# A minibinder against a Blastomonas marina sulfur transferase

The binder covered a varied surface on the TIGR01244 family sulfur transferase from Blastomonas marina: an acidic loop, a loop carrying glycine and phenylalanine, and neighbouring helical stretches where arginines lie among nonpolar side chains. The 79-residue minibinder met it with a small sheet, its connecting loops and flanking helices. All structures and outcomes here come from computation and have not been checked by experiment.

Target sequence: MSTFKPLSDTVFTSPQIDPSDLAEAKAQGITLVVNNRPDDEEAGQPAGAEIEAAARTLGLDYVAIPISGTFEAAKVDAMRDALAKNDGKTLAFCRTGTRSAHLWGLAEARDGSPLDAIKQAGADAGYDLSRLDALLAQL

Starting binder: GEEEEERRRRLAEEAARRLRRFYEERGRRVLSVKVYIDPDGDVWIFLRSEDSPTPTIYTLSISTREAVERFFRRLLESQ

Here is the predicted structure of the unmutated complex.
């Protein structure tokens, strides 16, 4: 069974998913898949296009916001937009979920959520978001 | 296992050295480069340069030399 880690009532993270995971995502109420992993990071990595096709076949929306290197302001704003437009639940993934959790945290902080609450939500989901202070400073 | 962890560490240290060179080739003085590897194997590089009051933080998913080369290719393209 796929385990989607809750960051909030509506936003979840996962390590790399396969197209076959999307039926379970839909069953759990996911309406948007956010892919935070650049293609071709590892041999055998599912292509983002394959995941997109599977998501759309099931009626889920899909957006790619790949993170490699720095967390750029434009990527944070793209995540804010994607989350704001989705009326249902969002599943964000990368290799381990860690980049997705950080991007979520930056998006929430830019929306005005208290940083301590963001870090606690991350910790409850198993992510150390202590780096958010420094990441925000470099935006 | 242990062989994978060691490979990731070696590649992470190589990436940090190349990142320092990347800055220096562009006239930027690097004060320090620190590498942190998450328990899940993701690499974080904290680079302090003289021209910035805060470190620049890079996140990399490194499992092979090809991944390091891809990271730098993308970094060059973002210039």
């Amino acid at each position: 069974m796929s385990t989607f880690k809750p960051l909030s009532d509506t936003v979840f993270t996962s390590p790399q998913i396969d197209p076959s995971d999307l039926a379970e995502a839909k069953a759990q109420g996911i309406t948007l898949v956010v892919n935070n992993r650049p293609d071709d990071e590892e041999a055998g990595q599912p292509a983002g296009a394959e995941i997109e096709a599977a998501a759309r076949t099931l009626g889920l929306d899909y957006v790619a916001i790949p993170i490699s290197g720095t967390f750029e302001a434009a990527k944070v704003d793209a995540m804010r937009d994607a989350l704001a437009k989705n009326d249902g639940k969002t599943l964000a993934f990368c290799r381990t979920g860690t980049r997705s959790a950080h991007l979520w945290g930056l998006a929430e902080a830019r929306d005005g959520s208290p940083l301590d609450a963001i870090k606690q939500a991350g910790a409850d989901a198993g992510y150390d978001l202590s780096r958010l202070d420094a990441l925000l400073a470099q935006l | 296992g242990e062989e994978e962890e060691e490979r990731r560490r070696r590649l992470a240290e190589e990436a940090a050295r190349r990142l320092r060179r990347f800055y220096e080739e562009r006239g930027r003085r690097v004060l320090s480069v620190k590498v942190y590897i998450d328990p899940d194997g993701d690499v974080w590089i904290f680079l302090r340069s003289e021209d910035s009051p805060t470190p620049t933080i890079y996140t990399l998913s490194i499992s092979t030399r090809e991944a390091v080369e891809r990271f730098f290719r993308r970094l060059l393209e973002s210039q």

Each step made one swap in the binder and was compared with the working design, the best one up to that point.

## The aromatic face of the sheet

The first step put asparagine in place of Trp44, which lay on the second strand against the target's Phe71, His102 and Arg131. Predicted affinity fell steeply, and the complex could no longer be modelled reliably. A small amide probably cannot cover the surface that the indole spanned.

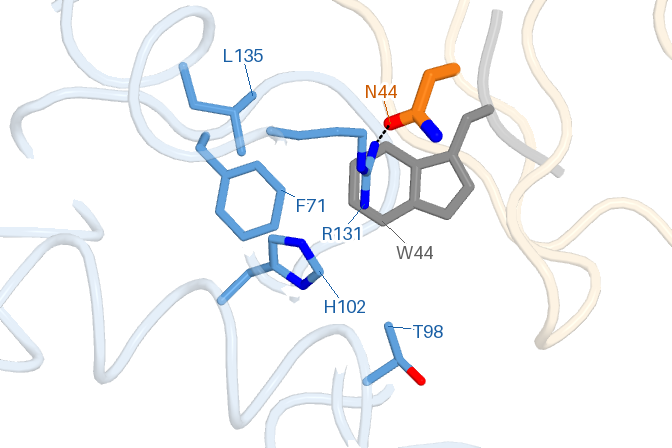
Asparagine (orange) in place of Trp44 (gray), with target residues in blue, including Phe71, His102 and Arg131. These views use one predicted model apiece and draw its polar contacts as dashes; the text follows the consensus of the predictions, so the two can differ.

Next came tryptophan in place of Tyr36, a first-strand residue resting on the target's Arg131. The predicted effect was strongly negative, with no dependable binding mode left. Both rings can stack on arginine, so the larger one may simply not have fitted.

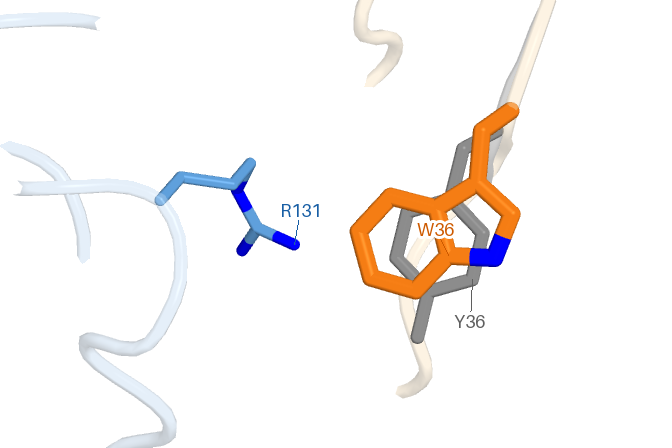
Tryptophan in place of Tyr36, beside the target's Arg131.

On the third strand, glutamate went in place of Tyr58, which covered the target's Gly69 and Thr70. Predicted affinity was much lower, and the binder's placement became uncertain. Glycine leaves backbone exposed for a flat ring to lie on, and a flexible, charged side chain is probably a poor substitute.

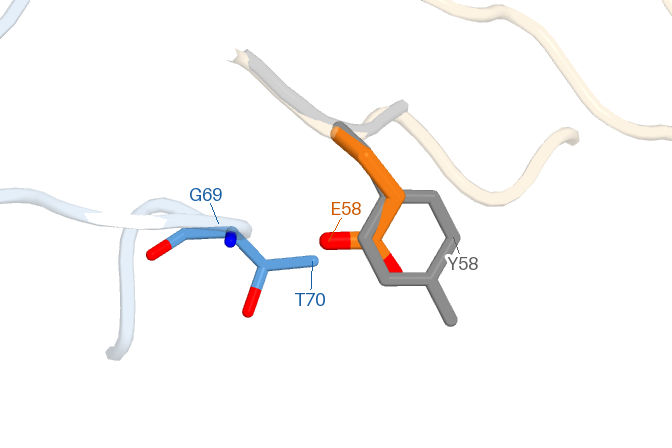
Glutamate in place of Tyr58, with the target's Gly69 and Thr70.

## The loops bordering the sheet

Histidine in place of Ser61 altered a loop residue that hydrogen-bonded to the target's Arg95. The swap was predicted to be damaging and gave no trustworthy complex. The rigid ring may have been awkward to accommodate among the charged side chains there.

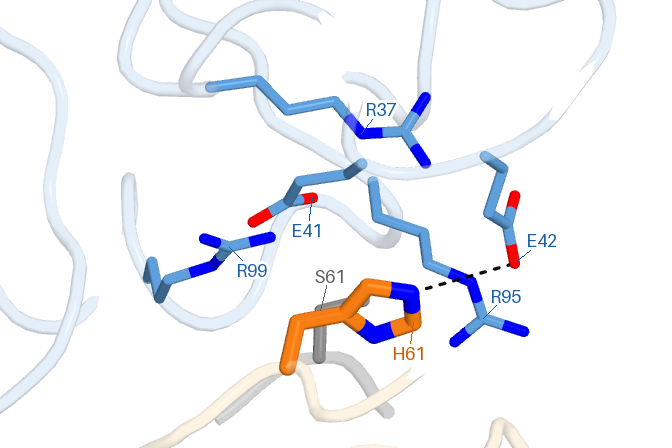
Histidine in place of Ser61, near the target's Glu41, Arg95 and Arg99.

In the same loop, lysine was tried in place of Ser63, which touched the target's Glu42. Predicted affinity fell sharply, again without a reliable arrangement of the two proteins. Although lysine might have paired with that glutamate, the target's Arg95 was also close and may have repelled it.

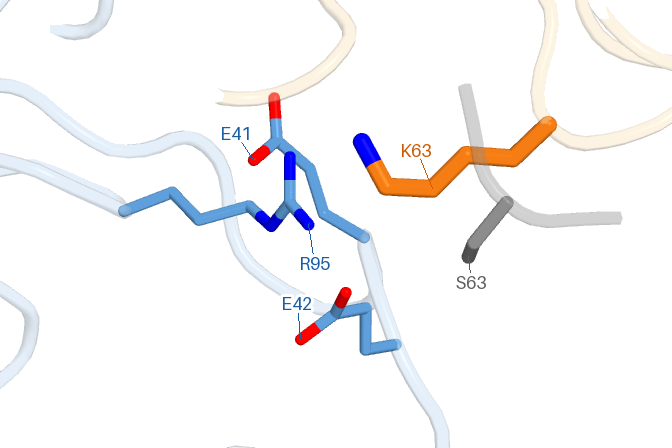
Lysine in place of Ser63, with the target's Glu41, Glu42 and Arg95.

Valine in place of Thr54 changed a loop residue that only grazed the target's Ala137. Predicted affinity rose, and this became the working design. Valine packed against the target's Ala137 and Gln138, while the binder's Ser61 lost its hydrogen bond to Arg95. Exchanging a hydroxyl for a methyl preserves the branched shape and probably suited the nonpolar parts of this helix.

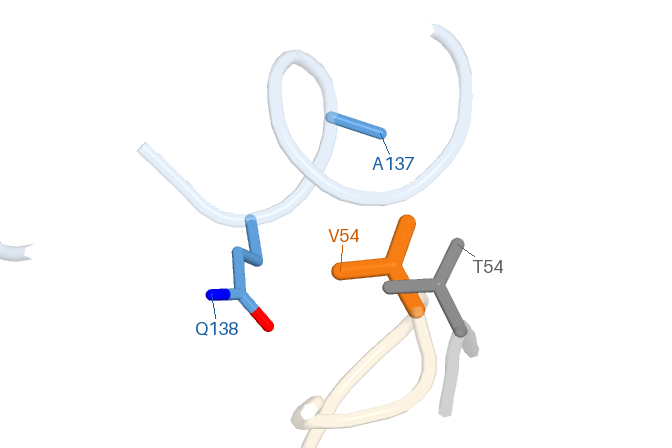
Valine in place of Thr54, beside the target's Ala137 and Gln138.

The following step put asparagine in place of Asp40, which touched the target's Thr96 and made a backbone hydrogen bond with Arg95. Predicted affinity was essentially unchanged, so aspartate stayed. The amide hydrogen-bonded to the target's Thr98, and other contacts shifted, including loss of the salt bridge from the binder's Asp38 to Arg131. Gains and losses may have cancelled.

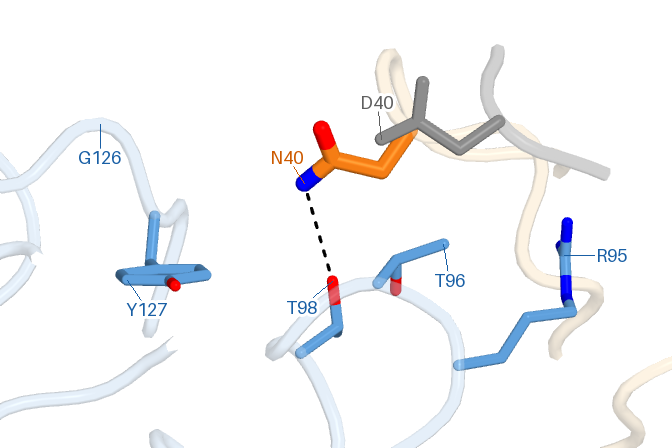
Asparagine in place of Asp40, near the target's Arg95, Thr96 and Thr98.

Glutamine then went in place of Ser61, which now touched and hydrogen-bonded to the target's Glu41. This was predicted to be tolerated, without benefit, and was set aside. Glutamine lay against the target's Glu41 and Arg99 and hydrogen-bonded to Arg95, its flexibility perhaps allowing a fit that histidine could not find.

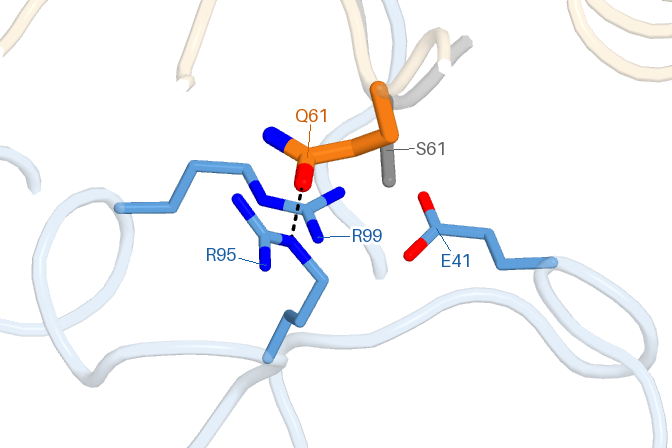
Glutamine in place of Ser61, among the target's Glu41, Arg95 and Arg99.

Tyrosine in place of Pro55 tested a loop position that merely brushed the target's Gln138. The predicted effect was neutral, and proline remained. Tyrosine hardly reached the target either, so its extra surface presumably went unused.

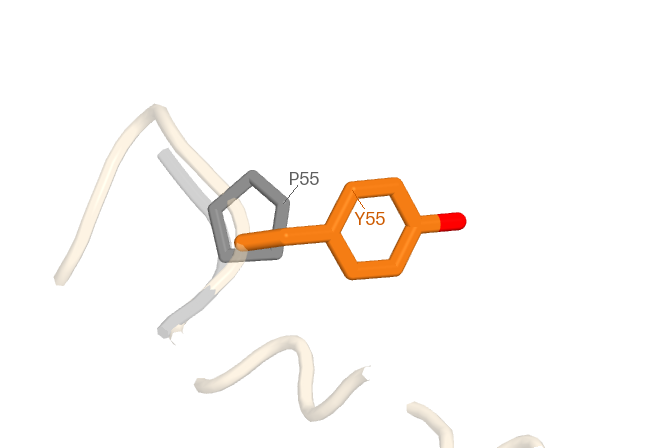
Tyrosine in place of Pro55, with no target residue near enough to be shown.

Asparagine was placed at Ser63, whose hydrogen bond at this stage went to the backbone of the target's Glu41. Predicted affinity held level, and the swap was not kept. Asparagine touched and hydrogen-bonded to the target's Glu42, apparently trading one neutral polar contact for another of similar worth.

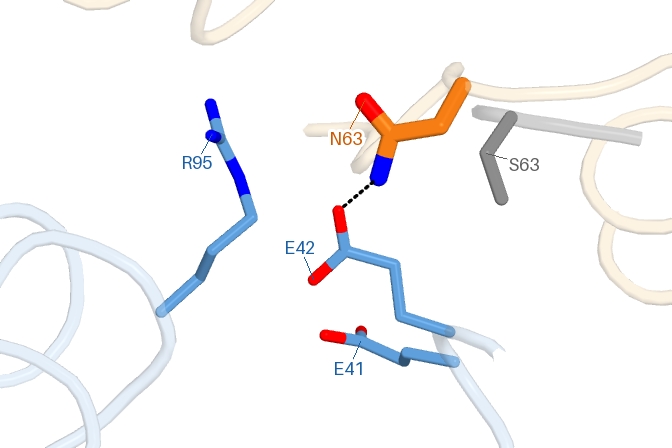
Asparagine in place of Ser63, with the target's Glu41, Glu42 and Arg95.

## Along the strands and the adjoining loop

Glutamine in place of Asp42 altered a second-strand residue that formed a salt bridge with the target's Arg95 and a hydrogen bond with Thr96. The swap was predicted to be advantageous and joined Val54 in the working design. Glutamine packed on the target's Thr98 and Arg99, while the binder's Asp40 gained hydrogen bonds to Thr96 and Thr98. An exposed salt bridge can be worth little, and this closer packing and bonding probably outweighed it.

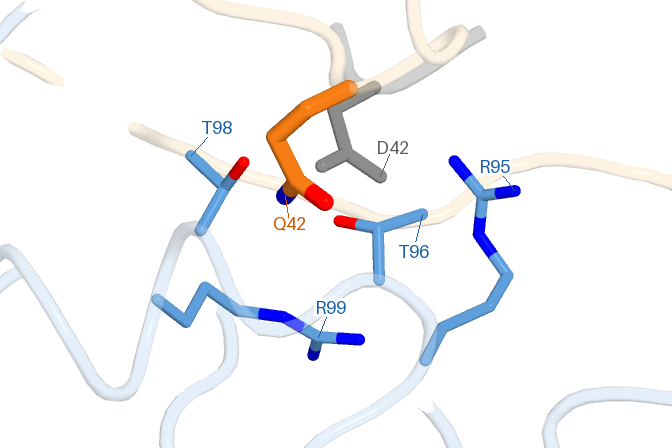
Glutamine in place of Asp42, with the target's Arg95, Thr96, Thr98 and Arg99.

Alanine in place of Ser61 followed, the serine being once more hydrogen-bonded to the target's Arg95. Predicted affinity scarcely moved, and serine was retained. Alanine made only glancing contact with the target's Glu41, Arg95 and Arg99, suggesting that the hydroxyl contributed little.

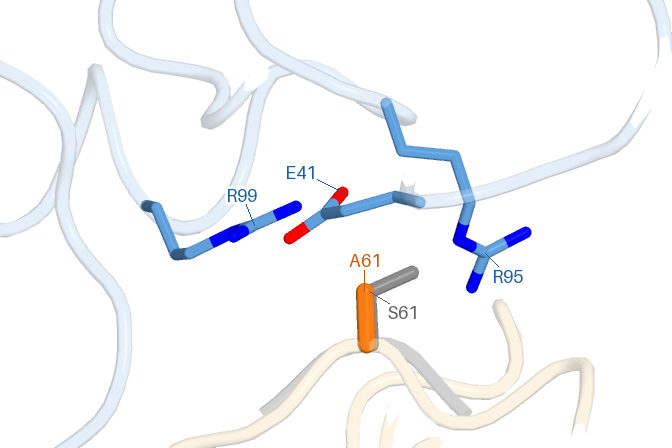
Alanine in place of Ser61, near the target's Glu41, Arg95 and Arg99.

On the third strand, tyrosine went in place of Thr56, which lightly touched the target's Thr70 and Gln138. Predicted affinity was lower. The ring only skimmed Gln138, and the binder's Val54 lost its packing on that residue.

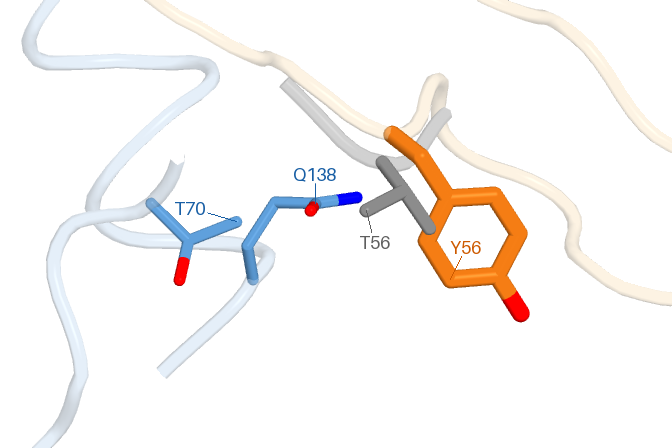
Tyrosine in place of Thr56, with the target's Thr70 and Gln138.

Glutamate in place of the same lightly engaged Thr56 came next. Here too the predicted effect was negative, with only a faint contact to the target's Gln138 remaining. The contacts explain little, but threonine's branched side chain favors strand geometry, which both replacements may have supported less well.

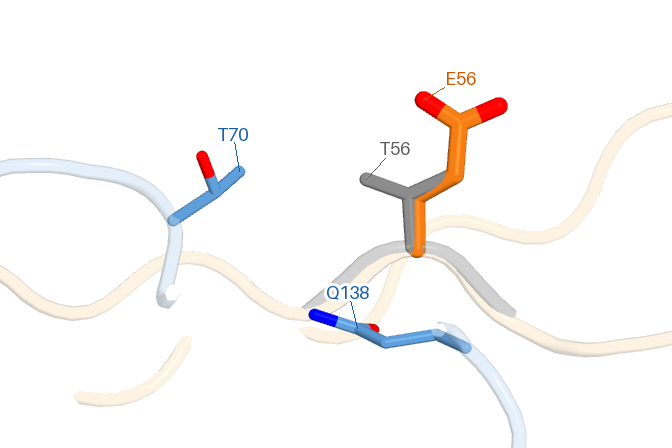
Glutamate in place of Thr56, with the target's Thr70 and Gln138.

## Facing the acidic and glycine-bearing loops

In the binder's second helix, methionine was tried in place of Arg74, which lay on the target's Pro38 and hydrogen-bonded to the backbone of Asp39. Predicted affinity stayed about the same, so arginine was kept. Methionine packed on the target's Pro38 and Ser68, perhaps compensating for the missing bond.

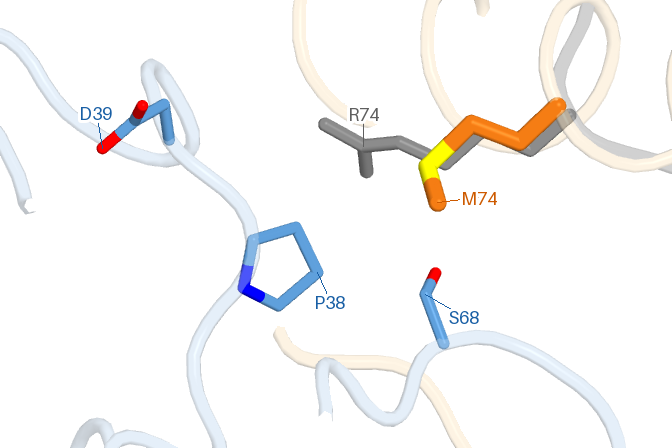
Methionine in place of Arg74, near the target's Pro38, Asp39 and Ser68.

Glutamate in place of Ser63 changed a residue that touched the target's Glu42 and hydrogen-bonded to the backbone of Glu41. Predicted affinity was much higher, and the swap entered the working design. Glutamate packed on the target's Glu42 and Arg95 and formed a salt bridge with the arginine, while the binder's Thr64 took up hydrogen bonding to the Glu41 backbone. Set beside lysine and asparagine, this suggests that attraction to Arg95 mattered more than repulsion from Glu42.

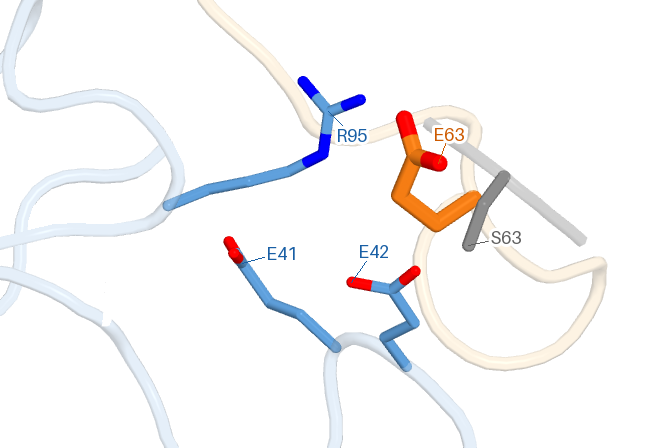
Glutamate in place of Ser63, with the target's Glu41, Glu42 and Arg95.

Isoleucine went in place of Tyr58, which still covered the target's Gly69 and Thr70. The swap was predicted to be severely damaging. Isoleucine reached Gly69 but not Thr70, and the binder's Thr64 lost its hydrogen bond. Since glutamate also fared badly, the broad ring probably mattered more than nonpolar character alone.

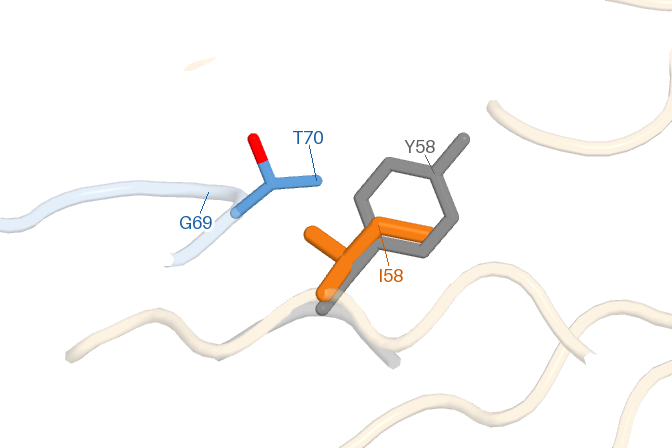
Isoleucine in place of Tyr58, with the target's Gly69 and Thr70.

## The assembled interface

The best design overall carried Val54, Gln42 and Glu63. Its predicted affinity was much higher than at the start, and its interface was modelled with confidence.

Final binder: GEEEEERRRRLAEEAARRLRRFYEERGRRVLSVKVYIDPDGQVWIFLRSEDSPVPTIYTLSIETREAVERFFRRLLESQ

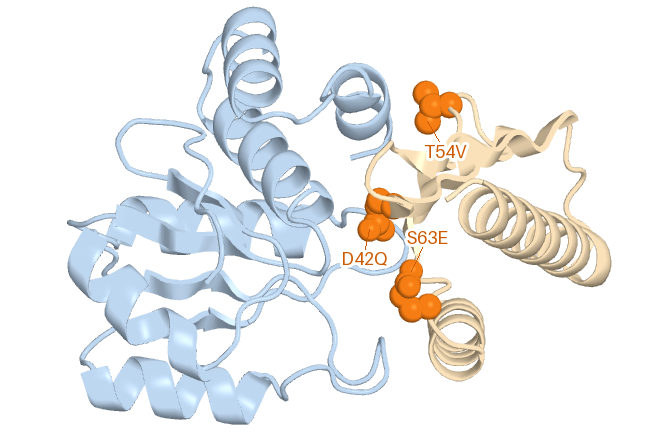
The whole final complex, with the target pale blue, the binder pale orange and the side chains that differ from the start as orange spheres.

## What this target wants

The predictions favor an aromatic sheet face: binder Trp44 against the target's Phe71, His102 and Arg131, Tyr58 over Gly69 and Thr70, and tyrosine rather than tryptophan at 36. In the model, the binder's Thr59 also pairs backbones with Gly69, Ile57 packs on Ala134 and Leu135, and Asp38 forms a salt bridge with Arg131, though none of these was varied.

Around that core, they favor glutamate at binder position 63 to meet the target's Arg95, neutral glutamine at 42 against Thr98 and Arg99, small nonpolar valine at 54, and threonine at 56. Binder positions 40, 55 and 74 tolerated the replacements tried, and 61 accepted alanine or glutamine. The predictions argue against removing the rings at 44 or 58, and against lysine at 63, histidine at 61, and tyrosine or glutamate at 56.